Interviewer: The target is a TetR family transcriptional regulator from Bacillota: MSECLKLHISQVFKDEVAKNGFNHVSVAKIMKQSGIRRQNFYENFKDKFDLLDYTIKSMMENDIESNIGYQDWEGIIILVFYGIELNKKFYKSVYESQTEVDVVGEISSHIAVLLKQIIEEEGADFDQQAKDFVETFCLGLTYTMIDNLFRPHPLEYDVIASKVDDALHFTLNLLNL

The starting design is a 73-residue minibinder: MSEEDKKFALHLLSIYKEGIESGEKTSREIGEELVKEMREYAKSQGIDTDDMSPAEIYLNFAAMMAEVLAEMR

Backbone model:
Amino acid sequence: MSECLKLHISQVFKDEVAKNGFNHVSVAKIMKQSGIRRQNFYENFKDKFDLLDYTIKSMMENDIESNIGYQDWEGIIILVFYGIELNKKFYKSVYESQTEVDVVGEISSHIAVLLKQIIEEEGADFDQQAKDFVETFCLGLTYTMIDNLFRPHPLEYDVIASKVDDALHFTLNLLNL
Amino acid sequence: MSEEDKKFALHLLSIYKEGIESGEKTSREIGEELVKEMREYAKSQGIDTDDMSPAEIYLNFAAMMAEVLAEMR
């Protein structure tokens, strides 16, 4: 019940941000568009930044966890990047308009967790230095994928996906040595 | 891979670690710094990067970072 309500509020919020911009979306507007009362919103979210954090986490969990068992890990990473392109108006707005929720950090941490789990499942020794490299790789990659949305001539995401896939295969193969 | 490339890769790691541990930088700011350092390194190696986007810079360095990680294992 509570999770269904959170997802409903989150979807309304995502649509409102894409349409009007993050700075022009108030809790009152979200409540009106969601058809909820003030108590319902504040039982679930502290403010619109808490809702923003939930919304990004929910999209990452859907792209990653919902596809485990149906896609290989490279496919999952590529779905995350296509999801960024699909929701470009939302991501551009929140990236430009606020810094309280670390959009790049949130996305990159989900990708890094997936890669760390794969490396550990393959039996590789995953010491602190390897963790630091994976985190650095994912952060730089995520930053450049978001930055690409703002370029006058953005790289096509299928080109980016192919090159990312090659690098991830190379990295994971080397780590299993 | 040259010893210079290895030192540079470790430098990128330190930018990440110091940025995260300080609590004073966003991930955006750390990512901007990583790309800036990669561009400067490529220029020092004689590569013209003026027309390259951050994504183009980063993708060219992805294989180098993977090789450094593997070598450190």
């Amino acid at each position: 019940m509570s999770e269904c309500l959170k997802l409903h509020i989150s979807q309304v919020f995502k649509d409102e941000v894409a349409k009007n911009g993050f700075n022009h979306v108030s809790v009152a507007k979200i409540m009106k568009q969601s058809g909820i009362r003030r108590q319902n919103f504040y039982e679930n979210f502290k403010d619109k930044f808490d809702l923003l954090d939930y919304t990004i986490k929910s999209m990452m969990e859907n792209d990653i966890e919902s596809n485990i068992g149906y896609q290989d890990w490279e496919g999952i990473i590529i779905l995350v990047f296509y999801g960024i392109e699909l929701n470009k108006k939302f991501y551009k707005s929140v990236y430009e308009s606020q810094t309280e929720v670390d959009v790049v950090g949130e996305i990159s941490s989900h990708i890094a967790v997936l890669l760390k789990q794969i490396i550990e499942e393959e039996g590789a020794d995953f010491d602190q230095q390897a963790k630091d490299f994976v985190e650095t790789f994912c952060l730089g990659l995520t930053y450049t994928m978001i930055d690409n949305l703002f370029r006058p001539h953005p790289l096509e995401y299928d080109v980016i996906a192919s090159k990312v896939d090659d690098a991830l295969h190379f990295t994971l193969n080397l780590l299993n040595l | 891979m040259s010893e210079e490339d290895k030192k540079f890769a470790l430098h990128l790691l330190s930018i990440y670690k110091e940025g995260i541990e300080s609590g004073e930088k966003t991930s955006r700011e750390i990512g901007e710094e990583l790309v800036k350092e990669m561009r400067e390194y490529a220029k020092s190696q004689g590569i013209d990067t003026d027309d390259m986007s951050p994504a183009e810079i980063y993708l060219n360095f992805a294989a180098m970072m993977a090789e450094v990680l593997a070598e450190m294992r």

Where do they meet?

Designer: The binder's three helices cover a mostly helical site, with target F133, F137, L139, L141 and Y143 offering hydrophobic surface and D102, D127, D132 and E135 offering charge. Residues named here from 95 upward are the target's, and the rest are the binder's. All structures and binding effects are model predictions, so experiments might show otherwise.

Interviewer: The first trial is Y16->L, R28->M, M65->Q and M72->Y. Binder Y16 and R28 hydrogen-bond to target E135 and Y95 respectively, M65 grazes F133, and M72 rests on Q129. Would ordering this give me a better binder?

Designer: No, a far worse one is predicted. It has no reliable bound structure to inspect. Losing those hydrogen bonds may contribute, but no single mutation can be blamed.

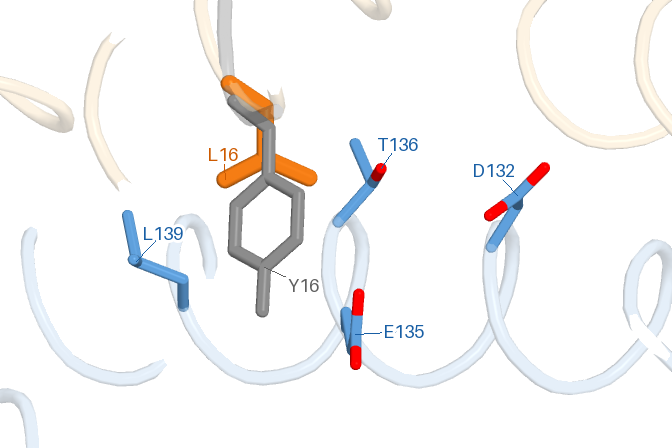
Y16->L near target E135, T136 and L139, with the old side chain gray, the new one orange and target residues blue. These views use one predicted model apiece and draw its polar contacts as dashes; the text counts only contacts that most of the models share.

Interviewer: Take Y16->N and Y58->W. Besides bonding to target E135, Y16 touches T136 and L139. Y58 hydrogen-bonds to the F137 backbone and lies against G140, L141 and T144. Is binding tightened or loosened?

Designer: Seemingly neither, in the model, so the start remains the running best. N16 hydrogen-bonds to target T136 instead, and W58 covers the tyrosine's patch without the backbone bond. The exchanges may roughly balance.

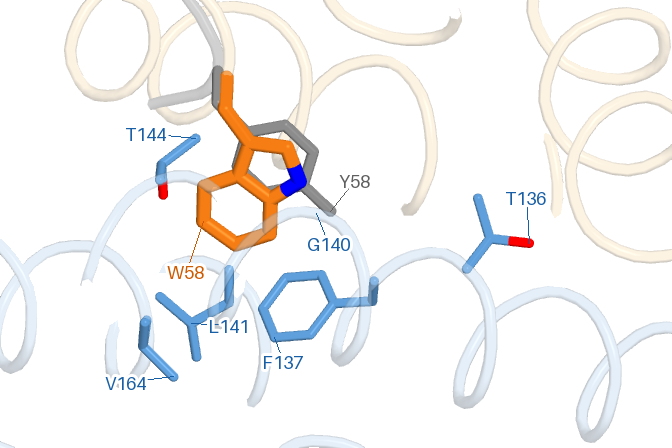
Y58->W beside target F137, G140, L141 and T144.

Interviewer: Binder G31 sits just off target L139 and Y143, while L59 touches K163, A66 touches T171 and E67 touches F170. Rate G31->S, L59->F, A66->I and E67->I together as positive, negative or null for affinity.

Designer: Negative, the prediction says. S31 meets target Y143, F59 adds L141, and I66 reaches F133, A167, F170 and L174, while I67 makes little contact. The added packing doesn't explain the decline.

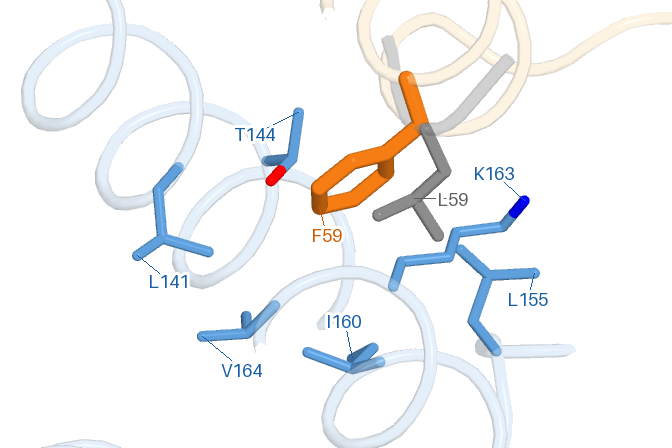
L59->F among target L141, I160 and K163.

Interviewer: Binder K17 forms a salt bridge with target D132, E32 leans on Y143, S53 on R151, and L69 on A130 and F133. Would K17->Y, E32->V, S53->F and L69->H give me a better binder?

Designer: No, expect a much worse one. The model cannot place it with confidence. Removing the salt bridge and putting polar histidine beside target F133 are both plausible costs.

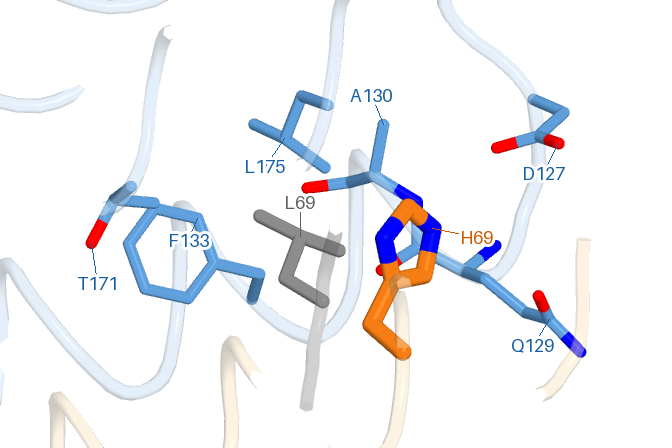
L69->H near target A130, F133 and L175.

Interviewer: With G31->K alone, at the glycine skimming target L139 and Y143, is binding tightened or loosened?

Designer: Greatly loosened, by the look of the prediction, and no dependable complex emerges. Helix 2 probably passes too close to the target here to fit lysine. The earlier serine variant also fared worse, though it carried other mutations.

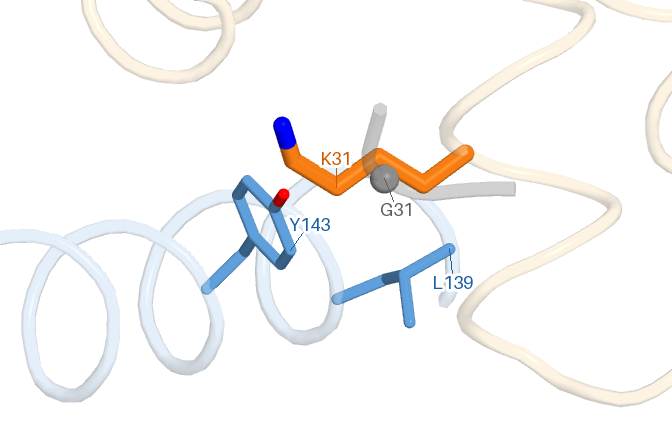
G31->K beside target L139 and Y143.

Interviewer: How do you rate M72->S for affinity? The methionine, at the end of helix 3, rests on target Q129.

Designer: Null, most likely, as computed. Serine still touches Q129, which suggests this contact needs no long side chain. The mutation isn't kept.

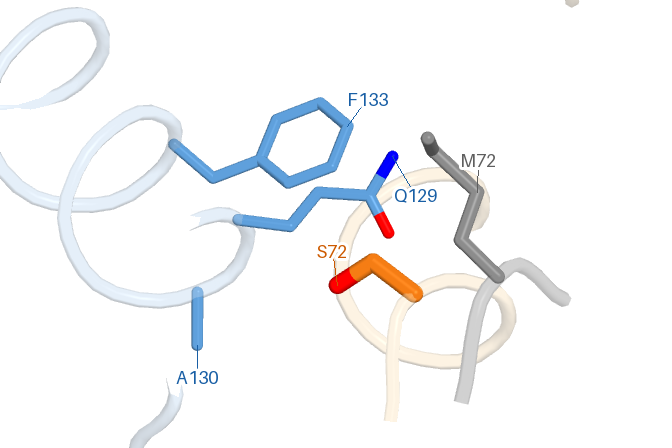
M72->S near target Q129, A130 and F133.

Interviewer: Binder S27 hydrogen-bonds to target D102, E32 meets Y143, P54 meets D147 and R151, and L69 meets A130 and F133. Would ordering S27->Y, E32->F, P54->T and L69->I improve on what I have?

Designer: No, the predicted binder is far worse. Y27 keeps the backbone hydrogen bond to target D102 but loses the side-chain one. F32 stays on Y143, T54 bonds to D147 but leaves R151, and I69 loses A130. Binder L13 and K17 also lose their contacts, so helix 1 may be displaced.

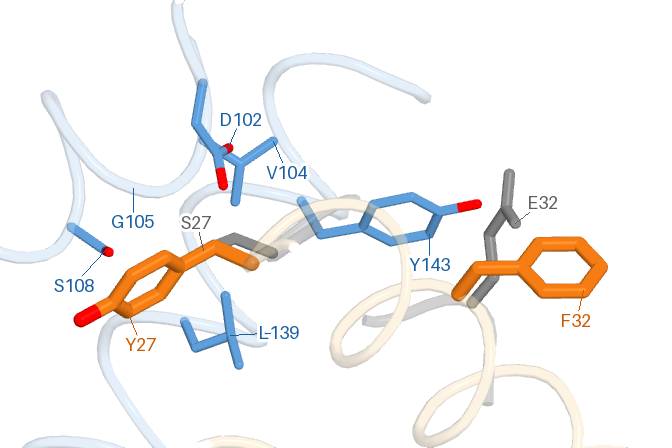
S27->Y and E32->F with target D102, V104, L139 and Y143.

Interviewer: Consider L34->I, Y58->I, L59->A and M72->F. L34 touches target T136, Y58 spans F137, G140, L141 and T144, L59 meets K163, and M72 meets Q129. Tighter or looser?

Designer: Looser, according to the model. I34 keeps target T136, but I58 loses F137 and G140, A59 has no lasting contact, and F72 only brushes D127. Smaller side chains at 58 and 59 probably leave this surface underfilled.

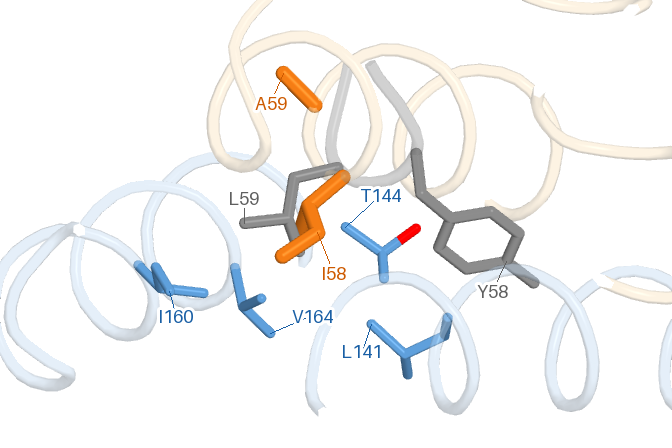
Y58->I and L59->A near target L141, T144, I160 and V164, with the old binder laid onto the new pose.

Interviewer: Rate Y16->L with L34->V. Both original residues contact target T136, and the tyrosine also reaches E135 and L139.

Designer: Strongly negative for predicted affinity. L16 keeps only T136, and V34 falls out of steady contact. Binder L13 and Y58 lose packing too, so shrinking both side chains may unsettle the wider interface.

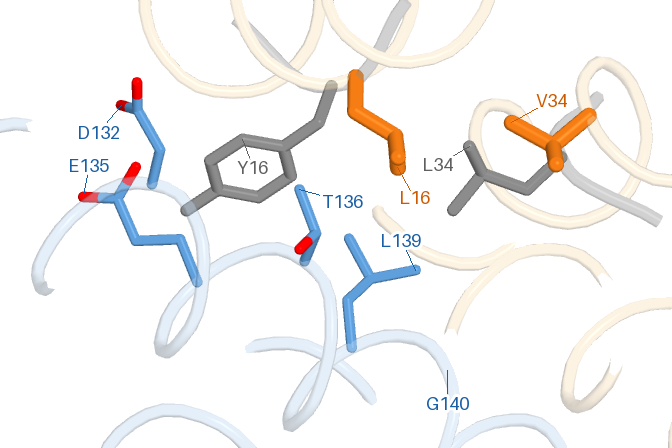
Y16->L and L34->V around target E135, T136 and L139.

Interviewer: Still from the start, combine L13->V, Y16->N, I20->K and Y58->W. L13 lies on target F133, Y16 bonds to E135, I20 has no stable partner, and Y58 bonds to the F137 backbone. Would that be a better binder?

Designer: Yes, a better one is predicted, and it becomes the running best. V13 touches target D132 and F133, N16 bonds to T136, and W58 retains the backbone bond, while K20 has no steady contact in this structure. N16 with W58 was neutral earlier, so the gain seems to need V13, K20 or both, perhaps in concert with that pair.

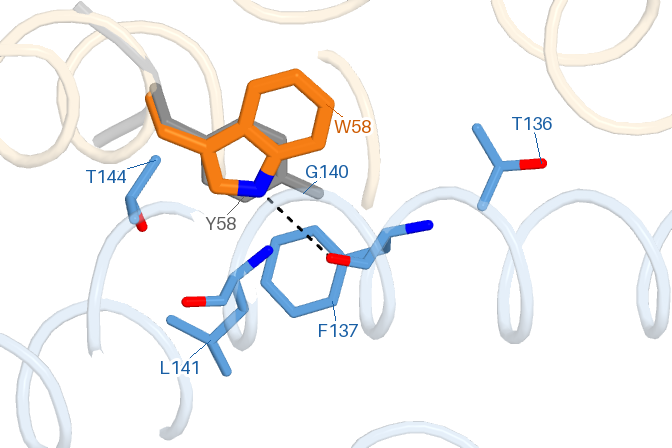
Y58->W with target T136, F137, G140, L141 and T144.

Interviewer: In that design, binder M65 lies against target F133 and F137. Does M65->L tighten or loosen binding?

Designer: Seemingly neither, as modelled, so methionine stays. Leucine keeps only F133, while binder K20 gains a salt bridge to target E135. Gains and losses may cancel.

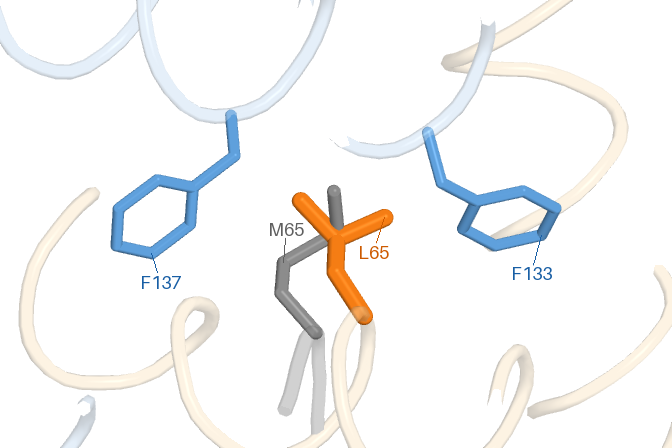
M65->L beside target F133 and F137.

Interviewer: Binder V13 touches target D132 and F133, N16 bonds to T136, R28 bonds to Y95, and A62 grazes F137 and A167. Are V13->M, N16->Y, R28->I and A62->W jointly positive, negative or null?

Designer: Null for computed affinity, and none is carried forward. M13 adds target Q129, Y16 regains E135, and W62 lies on F133 and F137 while hydrogen-bonding to T171. I28 still touches Y95 but cannot hydrogen-bond through its side chain, which may offset the additions.

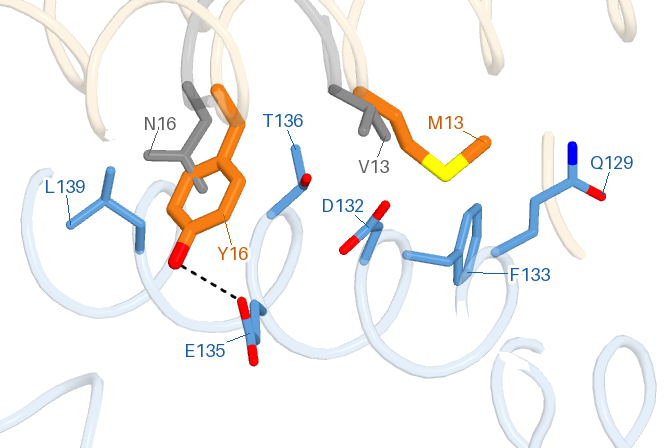
N16->Y and V13->M near target D132, F133, E135 and T136.

Interviewer: Binder A55, early in helix 3, hardly reaches target T144, N148 and L155. Would ordering A55->I give me a better binder?

Designer: Yes, by prediction, and I55 joins the running best. It nestles against target T144, M145, L155 and I160. As the sole mutation it earns the credit, probably by filling a largely hydrophobic hollow that alanine's methyl group leaves open.

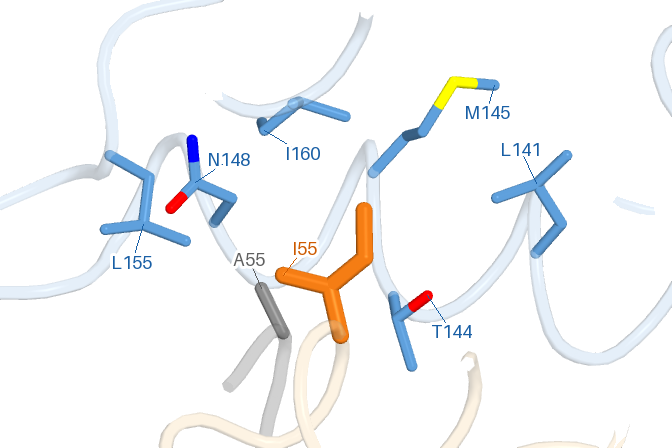
A55->I among target T144, M145, L155 and I160.

Interviewer: Binder A66 sits on target T171, and V68 on F133. With A66->L and V68->A, is binding tightened or loosened?

Designer: Neither, going by the prediction, so the running best stands. L66 picks up target F133 as A68 lets go of it, which may simply move the packing from one position to another.

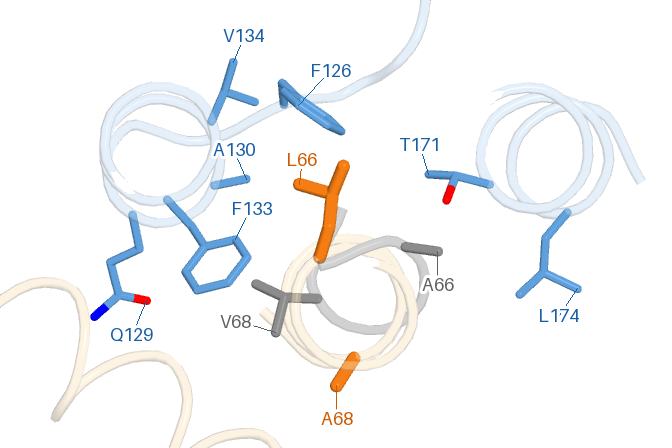
A66->L and V68->A near target F133, T171 and L174.

Interviewer: Rate S53->T with V68->A. S53, in the loop before helix 3, only skims target R151 in the running best, and V68 touches F133.

Designer: Positive, most likely, for modelled affinity, and both enter the running best. T53 rests against target R151, and A68 here keeps F133. Threonine's extra methyl may help seat the loop, but neither mutation appears alone, so the credit is uncertain.

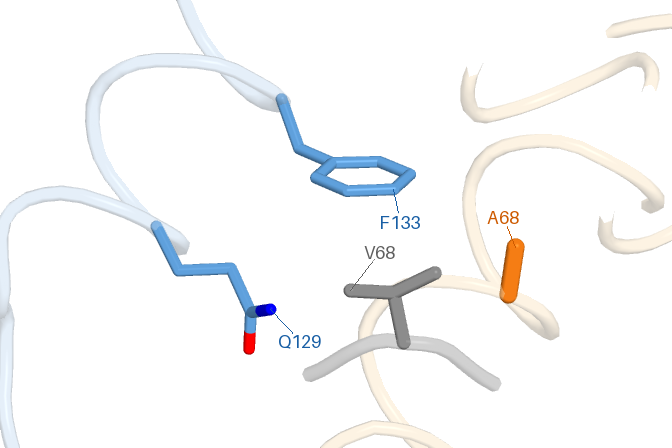
V68->A beside target Q129 and F133.

Interviewer: Binder N16 bonds to target T136, and L59 lies along K163. Would N16->Y with L59->E beat what I have now?

Designer: No, a worse binder is expected. Y16 bonds to target E135, and E59 forms a salt bridge with K163 but also approaches negatively charged D166. Binder I55 loses L155 and I160. Repulsion and lost packing may outweigh the new bonds.

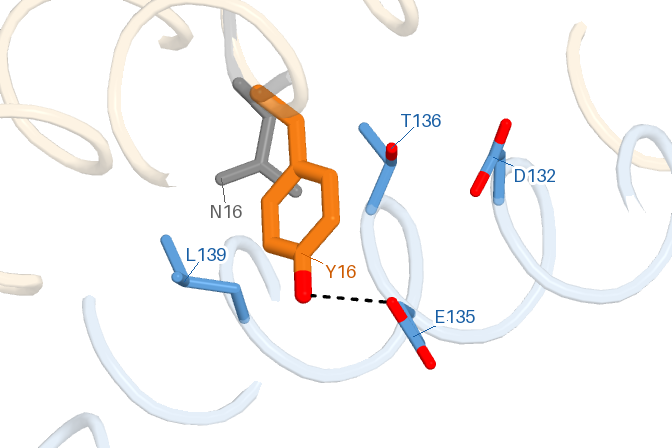
N16->Y near target D132, E135, T136 and L139.

Interviewer: Take V13->L, N16->Y, I55->A and W58->Y, all starting residues restored. V13 touches target D132 and F133, N16 bonds to T136, I55 sits by M145, L155 and I160, and W58 covers F137 and L141. Tightened or loosened?

Designer: Loosened a great deal, in the model. L13 touches target F133 and T136, Y16 bonds to E135, and Y58 bonds to the T136 and F137 backbone, but A55 scarcely reaches anything. Given the earlier gain from isoleucine alone, emptying that hollow is probably part of the cost.

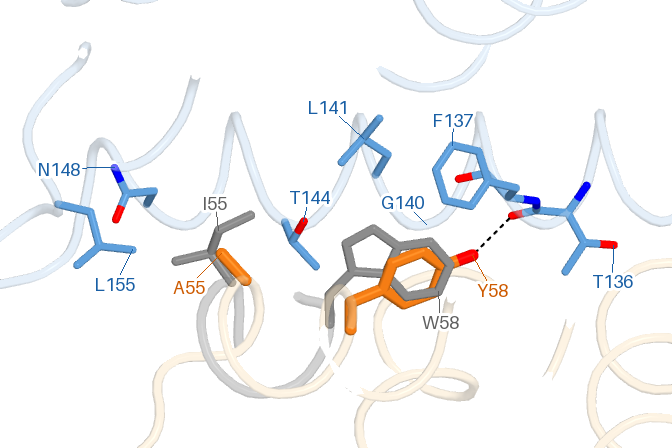
W58->Y and I55->A with target F137, L141, T144 and L155.

Interviewer: Which design is best overall?

Designer: The one carrying L13->V, Y16->N, I20->K, S53->T, A55->I, Y58->W and V68->A, predicted to be far better than the start, with a confidently modelled interface: MSEEDKKFALHLVSINKEGKESGEKTSREIGEELVKEMREYAKSQGIDTDDMTPIEIWLNFAAMMAEALAEMR

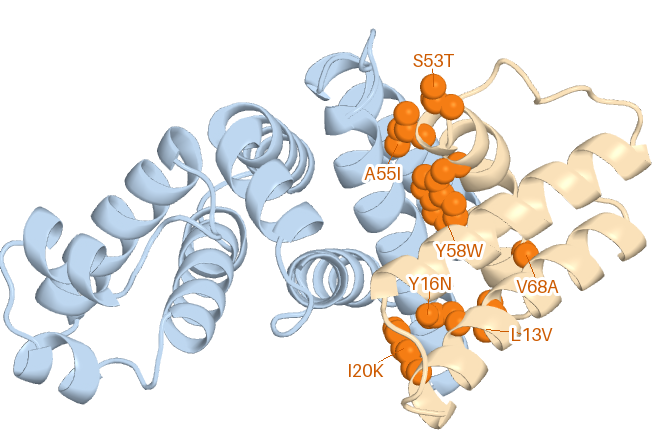
The whole final complex, with the target pale blue, the binder pale orange and side chains that differ from the start as orange spheres.

Interviewer: What does this target want from a binder?

Designer: The predictions favor hydrophobic packing along helix 3: isoleucine at 55 against target M145, L155 and I160, a large aromatic at 58 over F137, G140 and L141, and leucines at 59 and 69. Binder V13, M65 and A68 join L69 around target F133, while T53 meets R151.

The favored design also holds target T136 with N16 and L34. Its polar pairs, binder first, are K17 with D132, K20 with E135, S27 with D102, R28 with Y95 and R73 with D127, though none is examined alone.

The predictions tolerate serine at 72 and leucine at 65, but favor keeping glycine at 31. With less certainty, since these mutations come in groups, they argue against shrinking 34, 58 or 59, a bulky ring at 27, or an acid at 59 near target D166.